Mutating a nanobody against a Strongyloidea NR LBD domain-containing protein

Target, an NR LBD domain-containing protein from Strongyloidea (possibly a single domain of it): MHRHVVKVFRETQITLEEYCFVKTLILFSGVAPLTDAGTEVVLRARRKYAALLSEYIATTRPDLTTDEQLERFSLLFSTIPYMMVRILCTSRST

Starting nanobody, numbered sequentially along the chain: EVQLVESGGGLVQAGGFLRLSCELRGSTVDNYIIAWFRQAPGKEREFVAGMVWITLYKEFVKGRFTISRDNAKSTVYLQMSSLKPEDTAIYFCARGEPFKSILRKEYYDYWGRGTQVTVSS

Structure prediction before any mutation:
């Protein structure tokens, strides 16, 4: 439900850069089913941008402990399935 | 109702490996946070690794442990390598609702009974 997403963004005080990472990840989450090769490209992109967001938080919020950084990352990431779940999930266990 | 069943624990040598399994009965893995916690004797239960739709790890296990899932079997795995004696603990599987801290044990509604991992030196 988008009400939970707005609450997360408000409570974390999401930055513009963090929001751009979330939007990018939503884009790769909403892509229609592709060939096996296309699916792997999308999964690699998801992992890459997830890693970049994690690094961004670690770099810009050194005031947070590693646990607090992980918590922030996990909260932002939890919003993505709910923003794009209506269309399609192309992921498999990997 | 919802049951989480861990398996795969045991005794291993330091430097060894082990794969833990968590079968979710009466539940899907979709739309939930699934995590592994561990509890050493005399210590609090602590987060180890989790899935929110990608994998997340505590620093002390990064590069050594890998969490994965098999949606068809409703099963989550923890592959453990380069095991150390300090990894000795009871390992618990847990399921929680999204939009809450993955680290906080209080946010997990369902827990397995745990599986013992013992790492000898």
């Amino acid at each position: 439900m988008h009400r939970h997403v707005v609450k997360v963004f408000r409570e974390t005080q999401i930055t513009l850069e963090e929001y751009c990472f979330v939007k990018t990840l939503i884009l790769f989450s909403g892509v229609a089913p592709l060939t096996d090769a296309g699916t792997e490209v999308v999964l690699r992109a998801r992992r890459k941008y997830a890693a970049l967001l994690s690094e961004y938080i670690a770099t810009t919020r050194p005031d947070l402990t590693t646990d607090e950084q992980l918590e922030r990352f996990s909260l932002l990431f939890s919003t993505i399935p709910y923003m794009m779940v209506r269309i399609l999930c192309t992921s498999r266990s990997t | 109702e919802v049951q989480l069943v861990e398996s795969g624990g045991g005794l291993v040598q330091a430097g060894g490996f082990l794969r833990l399994s968590c079968e979710l009965r009466g539940s899907t893995v979709d739309n939930y946070i699934i995590a592994w916690f561990r509890q050493a004797p005399g210590k609090e239960r602590e987060f180890v690794a989790g899935m929110v739709w990608i994998t997340l790890y505590k620093e002390f296990v990064k590069g050594r442990f890998t969490i994965s899932r098999d949606n068809a079997k409703s099963t989550v795995y923890l592959q453990m390598s380069s095991l150390k004696p300090e990894d000795t603990a009871i390992y618990f599987c847990a399921r929680g609702e999204p939009f809450k801290s993955i680290l906080r044990k209080e946010y997990y509604d369902y827990w397995g009974r745990g599986t013992q991992v013992t790492v000898s030196s």

All structures and effects on binding reported here came from computational prediction, not from laboratory tests.

With F99S and L103K, predicted binding weakened sharply. In the binder's CDR3, Phe99 had rested against target His4, Val5, Val8, Thr79 and Tyr82, and Leu103 against target Asp67, Leu70 and Glu71. The variant could not be placed reliably. Lost hydrophobic contact was a plausible cause, though the two mutations could not be separated.

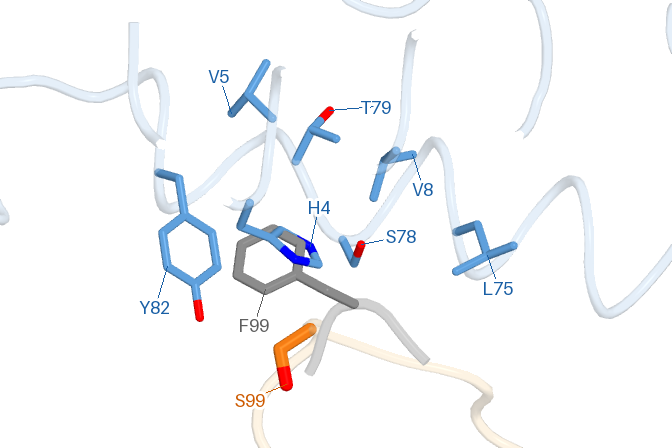
F99S near target His4, Val5, Val8 and Tyr82, with the old side chain gray, the new one orange and target residues blue. Each close-up shows one of several predicted models, with close polar atoms joined by dashes; the text counts only contacts that most of the models share.

For the L103W variant, predicted affinity fell relative to the running best, still the starting design. No dependable binding position emerged. Tryptophan is hydrophobic like leucine but much bulkier, and may not have fitted beside target Leu70 and Glu71.

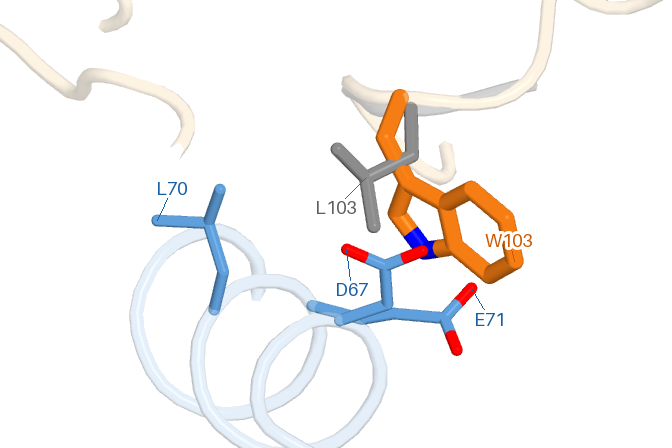
L103W laid onto the earlier pose, with target Asp67, Leu70 and Glu71.

Next to the running best, the F99L and L103H variant was predicted to bind worse. It removed the aromatic ring facing target Val5, Val8 and Tyr82 and introduced a polar ring where leucine had met target Leu70. Its placement was uncertain, and either mutation could have been responsible.

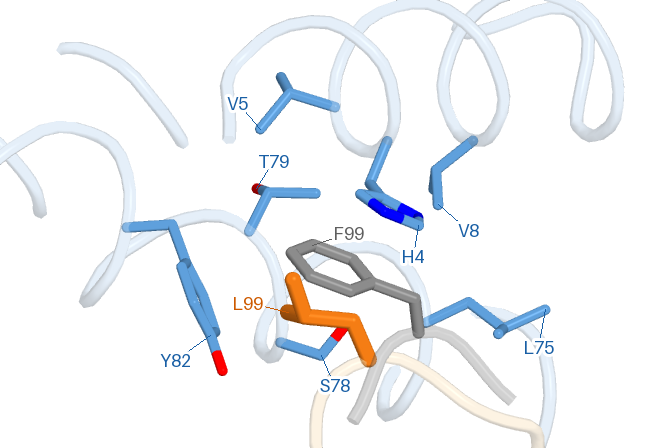
F99L laid onto the earlier pose, with target His4, Val5, Val8 and Tyr82.

The binder carrying V52D underperformed the running best in predicted binding. Val52, in CDR2, had lain against target Ser78, with Phe77 and Pro81 nearby. The new complex was not modelled with confidence, but shielding a carboxylate from water in such nonpolar surroundings would probably be costly.

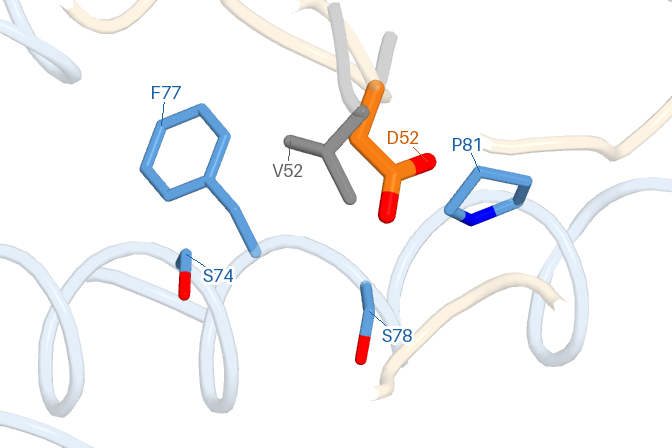
V52D laid onto the earlier pose, with target Ser74, Phe77, Ser78 and Pro81.

L56G and L103S were evaluated together and gave a far looser predicted binder than the running best. Leu56, in CDR2, had covered target Leu70, Phe73 and Ser74, and Leu103 had also met Leu70. No reliable complex was obtained. Shrinking both leucines presumably left this hydrophobic patch poorly covered.

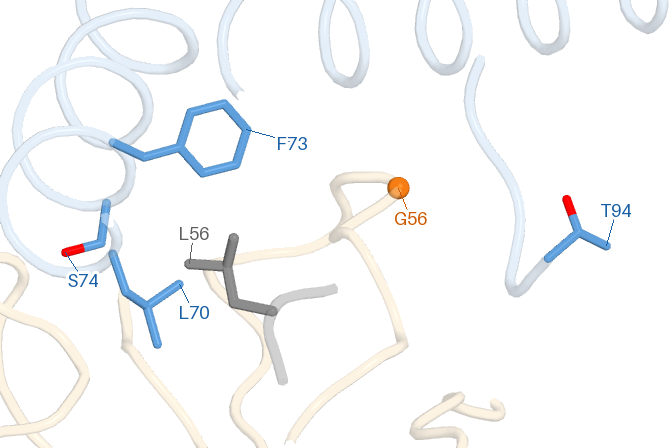
L56G laid onto the earlier pose, with target Leu70, Phe73 and Ser74.

S101D and R104V, both in CDR3, did little to change predicted binding. Ser101 had hydrogen bonded to target Glu71, whereas Asp101 bonded to Ser74. Arg104 had only grazed Glu71, and Val104 made no lasting contact. The binder also moved: its Trp53 left target Ile80 and Pro81 and gained Arg47, while its Ile54 reached Ala51. Gains and losses apparently balanced, and the starting design was kept.

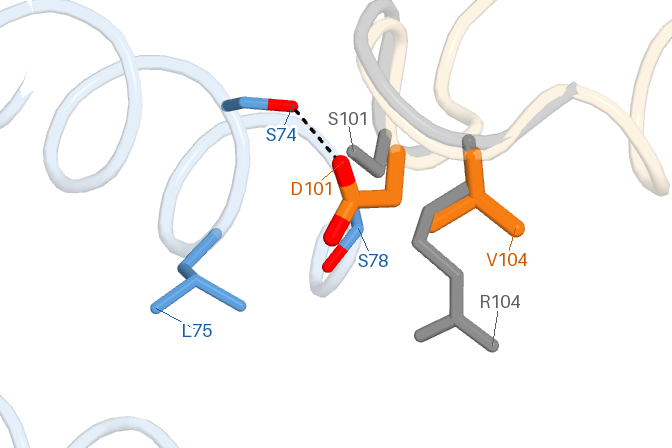
S101D and R104V near target Ser74, Leu75 and Ser78, with the old binder laid onto the new pose.

With F99I and L103F, predicted binding weakened, and the binder's position was unresolved. Both residues stayed hydrophobic, so shape may have mattered, either in the isoleucine facing target Val8 and Tyr82 or in the ring beside target Leu70.

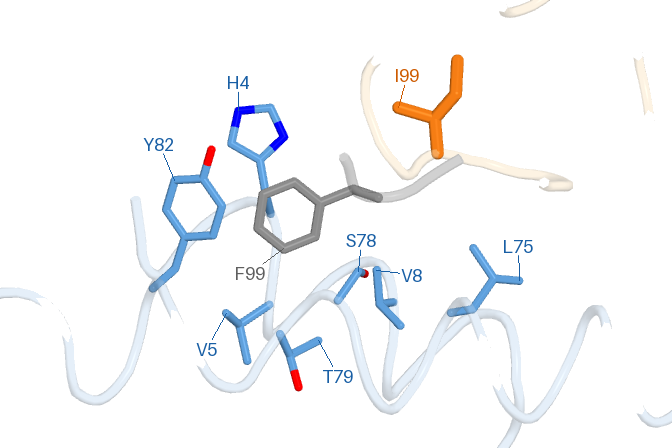
F99I laid onto the earlier pose, with target His4, Val5, Val8 and Tyr82.

For the I54F variant, predicted affinity dropped below that of the running best. Ile54, in CDR2, had sat against target Phe73 and Phe77. Phenylalanine gave no trustworthy arrangement, perhaps because there was too little room for another ring.

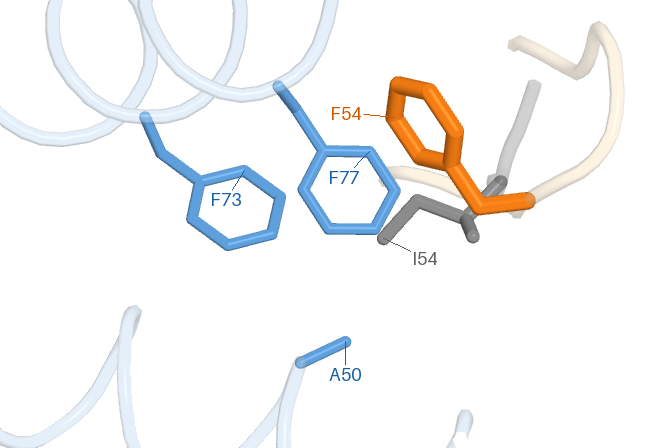
I54F with target Ala50, Phe73 and Phe77.

Next to the running best, the S101E and R104H variant was predicted to bind about equally well. Glu101 gave up the hydrogen bond to target Glu71 and only brushed His4, Ser74, Leu75 and Ser78, while His104 stayed marginal. The binder moved much as it had with Asp101, and its Glu59 gained a hydrogen bond to target Thr66. The serine's bond to Glu71 seemed replaceable, but neither mutation was kept.

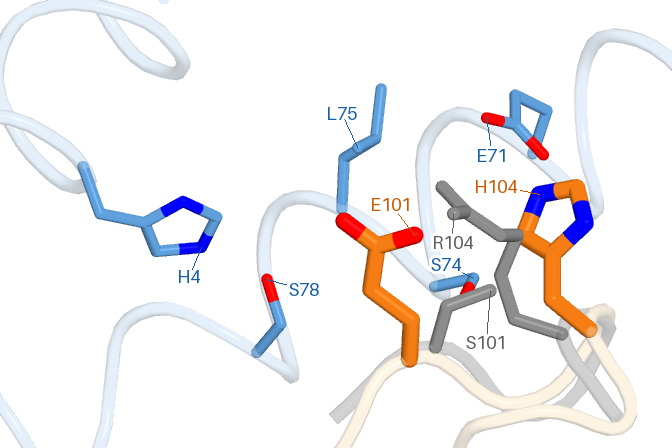
S101E and R104H near target His4, Glu71, Ser74, Leu75 and Ser78, with the old binder laid onto the new pose.

The binder carrying I54L and Y57L, both in CDR2, roughly matched the running best in predicted binding. Leu54 met target Pro81 instead of Phe73 and Phe77, and Leu57 lost the tyrosine's faint contact with target Leu70. As the binder repositioned, its Phe60 took over Leu70 and Phe73 from its Leu56. Keeping that patch covered may have preserved the outcome. The running best was unchanged.

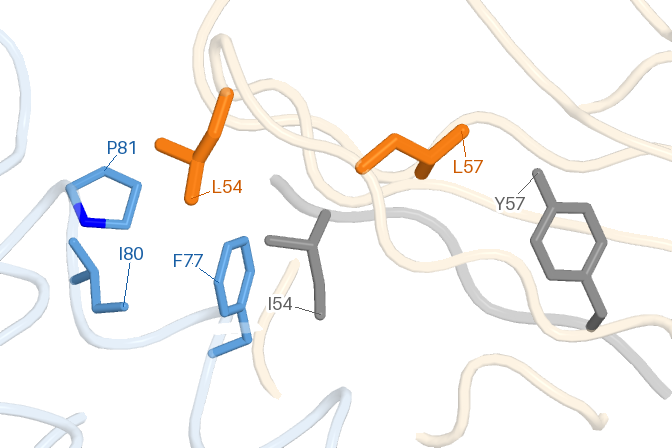
I54L and Y57L near target Phe77, Ile80 and Pro81, with the old binder laid onto the new pose.

S101N was evaluated alone and gave a tighter predicted binder than the running best. Asn101 lost the hydrogen bond to target Glu71 and lay loosely along Glu71, Ser74, Leu75 and Ser78. Binder Trp53 and Ile54 again moved onto target Arg47 and Ala51, and Asn31, in CDR1, gained a hydrogen bond to target Arg46. The acidic variants had moved similarly without benefit, so a neutral amide may have suited the vicinity of Glu71 better, although those variants also carried mutations at 104. S101N was carried forward.

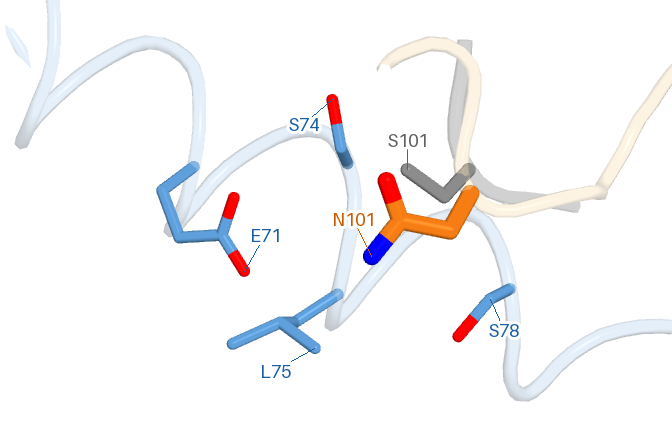
S101N near target Glu71, Ser74, Leu75 and Ser78, with the old binder laid onto the new pose.

I54A and Y57I, added to the new running best, hurt predicted binding. Ile54 had by now settled against target Ala50, Ala51 and Phe73, while Tyr57 only skimmed Thr66 and Leu70. The variant could not be positioned with confidence. Alanine probably left the Ile54 site underfilled, though an effect of Y57I could not be excluded.

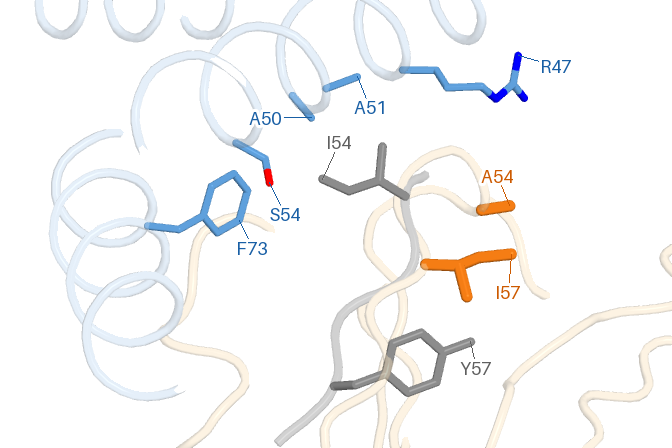
I54A laid onto the earlier pose, with target Ala50, Ala51 and Phe73.

With K58R and K100G, predicted binding improved. Arg58, in CDR2, kept the lysine's salt bridge to target Asp67 but lost its contact with Leu70. Gly100, in CDR3, stayed as lightly engaged with target Ser74, Phe77 and Ser78 as the lysine had been, and binder Asn31 lost its bond to Arg46. These contacts did not explain the gain. Both mutations were carried forward.

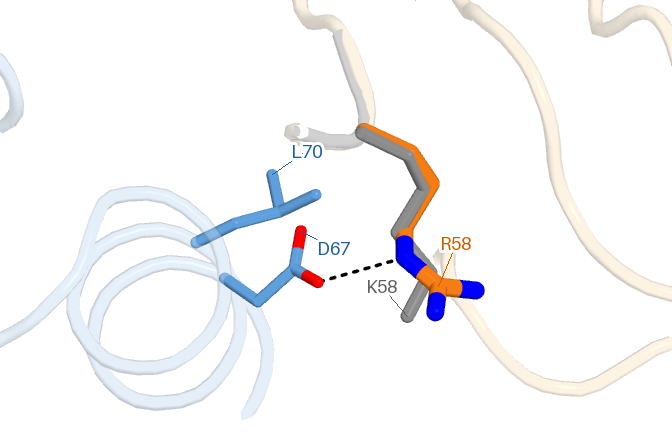
K58R with target Asp67 and Leu70.

For the V52L and F99V variant, predicted affinity stayed about level with the running best. Leu52 kept the contact that valine now made with target Phe77. Phe99 had come to lie against target Leu25, Ser29, Phe77, Ile80 and Pro81, whereas Val99 met Pro81 and Tyr82, with a backbone hydrogen bond to the latter. Binder Trp53 picked up Leu25 and Pro98 picked up Phe77, possibly compensating for the missing ring. Neither mutation was kept.

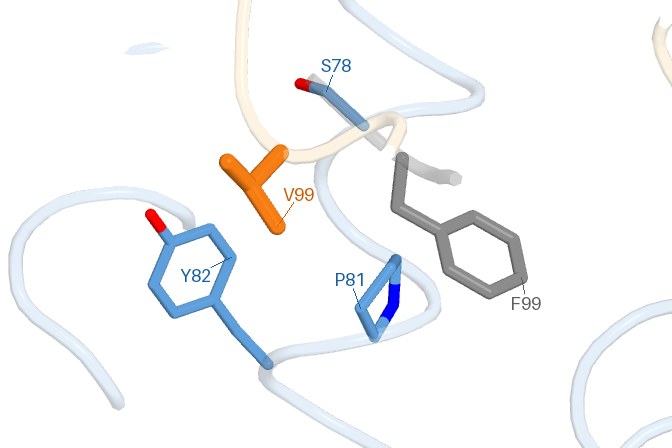
F99V near target Ser78, Pro81 and Tyr82, with the old binder laid onto the new pose.

Next to the running best, the I54L and N101Y variant was predicted to bind worse. Tyr101 hydrogen bonded to target Glu71 and lay against Ser74, Leu75 and Ser78, and the neighboring binder backbone gained bonds to Ser74. However, Leu54 kept Ala50 while losing Ala51 and Phe73, and binder Asp30 and Val52 lost target Leu43 and Phe77, respectively. The lost packing may have outweighed the new bonds, though neither mutation was tested alone.

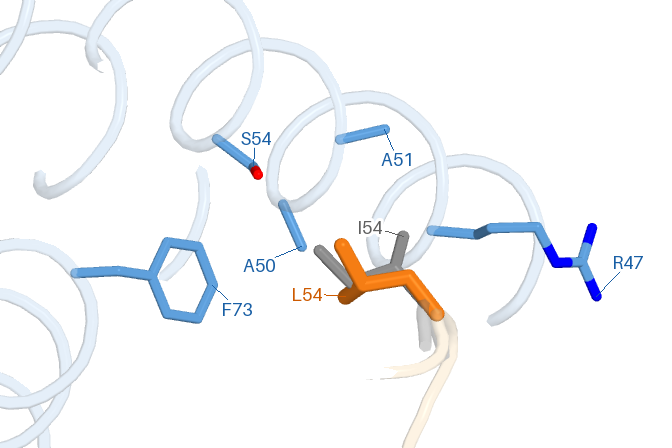
I54L with target Ala50, Ala51 and Phe73.

The binder carrying N31G about matched the running best in predicted binding. Asparagine and glycine alike made only glancing contact with target Leu43, suggesting that this CDR1 side chain contributed little. The mutation was not kept.

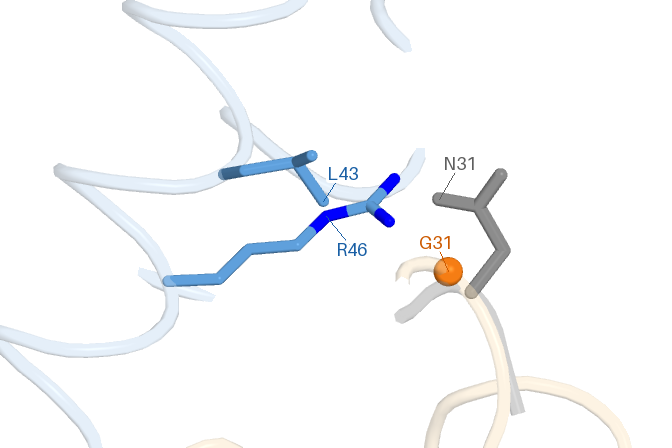
N31G with target Leu43 and Arg46.

I102P and L103Q were evaluated together in CDR3 and gave a far tighter predicted binder than the running best. Pro102 rested on target Ser74, whereas isoleucine had met Phe73. Gln103 retained the leucine's contact with target Leu70 and added hydrogen bonds to Glu71 and Ser74. Binder Gly100 gained a backbone-to-backbone bond with target Ser78 and Trp53 reached Leu43, although binder Glu59 lost its bond to Thr66 and approached the like-charged Asp67. Glutamine plausibly suited a site with both nonpolar and polar neighbors, and proline may have stiffened the loop, but their contributions were not separated. Both were kept.

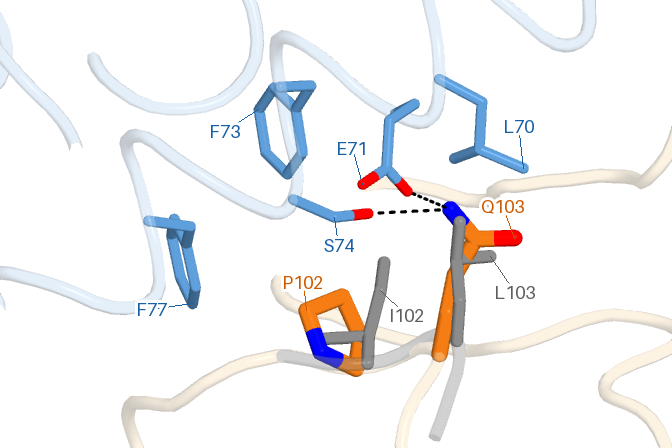
L103Q and I102P with target Leu70, Glu71, Phe73, Ser74 and Phe77.

The best design overall carried K58R, K100G, S101N, I102P and L103Q. It was predicted to bind far better than the start, with a confidently modelled interface.

Its sequence: EVQLVESGGGLVQAGGFLRLSCELRGSTVDNYIIAWFRQAPGKEREFVAGMVWITLYREFVKGRFTISRDNAKSTVYLQMSSLKPEDTAIYFCARGEPFGNPQRKEYYDYWGRGTQVTVSS

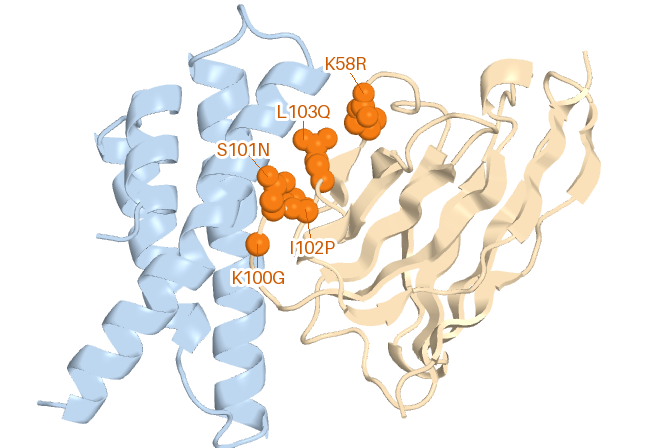
The whole final complex, with the target pale blue, the binder pale orange and the side chains that differ from the start as orange spheres.

Overall, the predictions favored hydrophobic cover of target Leu70, Phe73 and Phe77. In the best design, binder Phe47 met Leu70, Leu56 met Leu70 and Phe73, and Val52 met Phe77. Binder Ile54 fitted against Ala50, Ala51 and Phe73, and Trp53 spanned Leu43, Arg46, Arg47 and Phe77. Binder Phe99 covered the patch around Leu25, Ile80 and Pro81, although valine was tolerated there alongside V52L.

Around these contacts, the predictions favored a positive residue at binder position 58, facing target Asp67. Along target Glu71, Ser74 and Ser78, they favored glycine at 100, a compact neutral amide at 101, proline at 102 and a glutamine at 103 able both to pack and to hydrogen bond. Of the mutations kept, only S101N showed its benefit in isolation.

The clearest things to avoid were aspartate at binder position 52, phenylalanine at 54 and tryptophan at 103. Paired mutations also argued, less directly, against very small residues at 54, 56 and 99. Added hydrogen bonds did not ensure better predicted binding when hydrophobic packing was lost with them.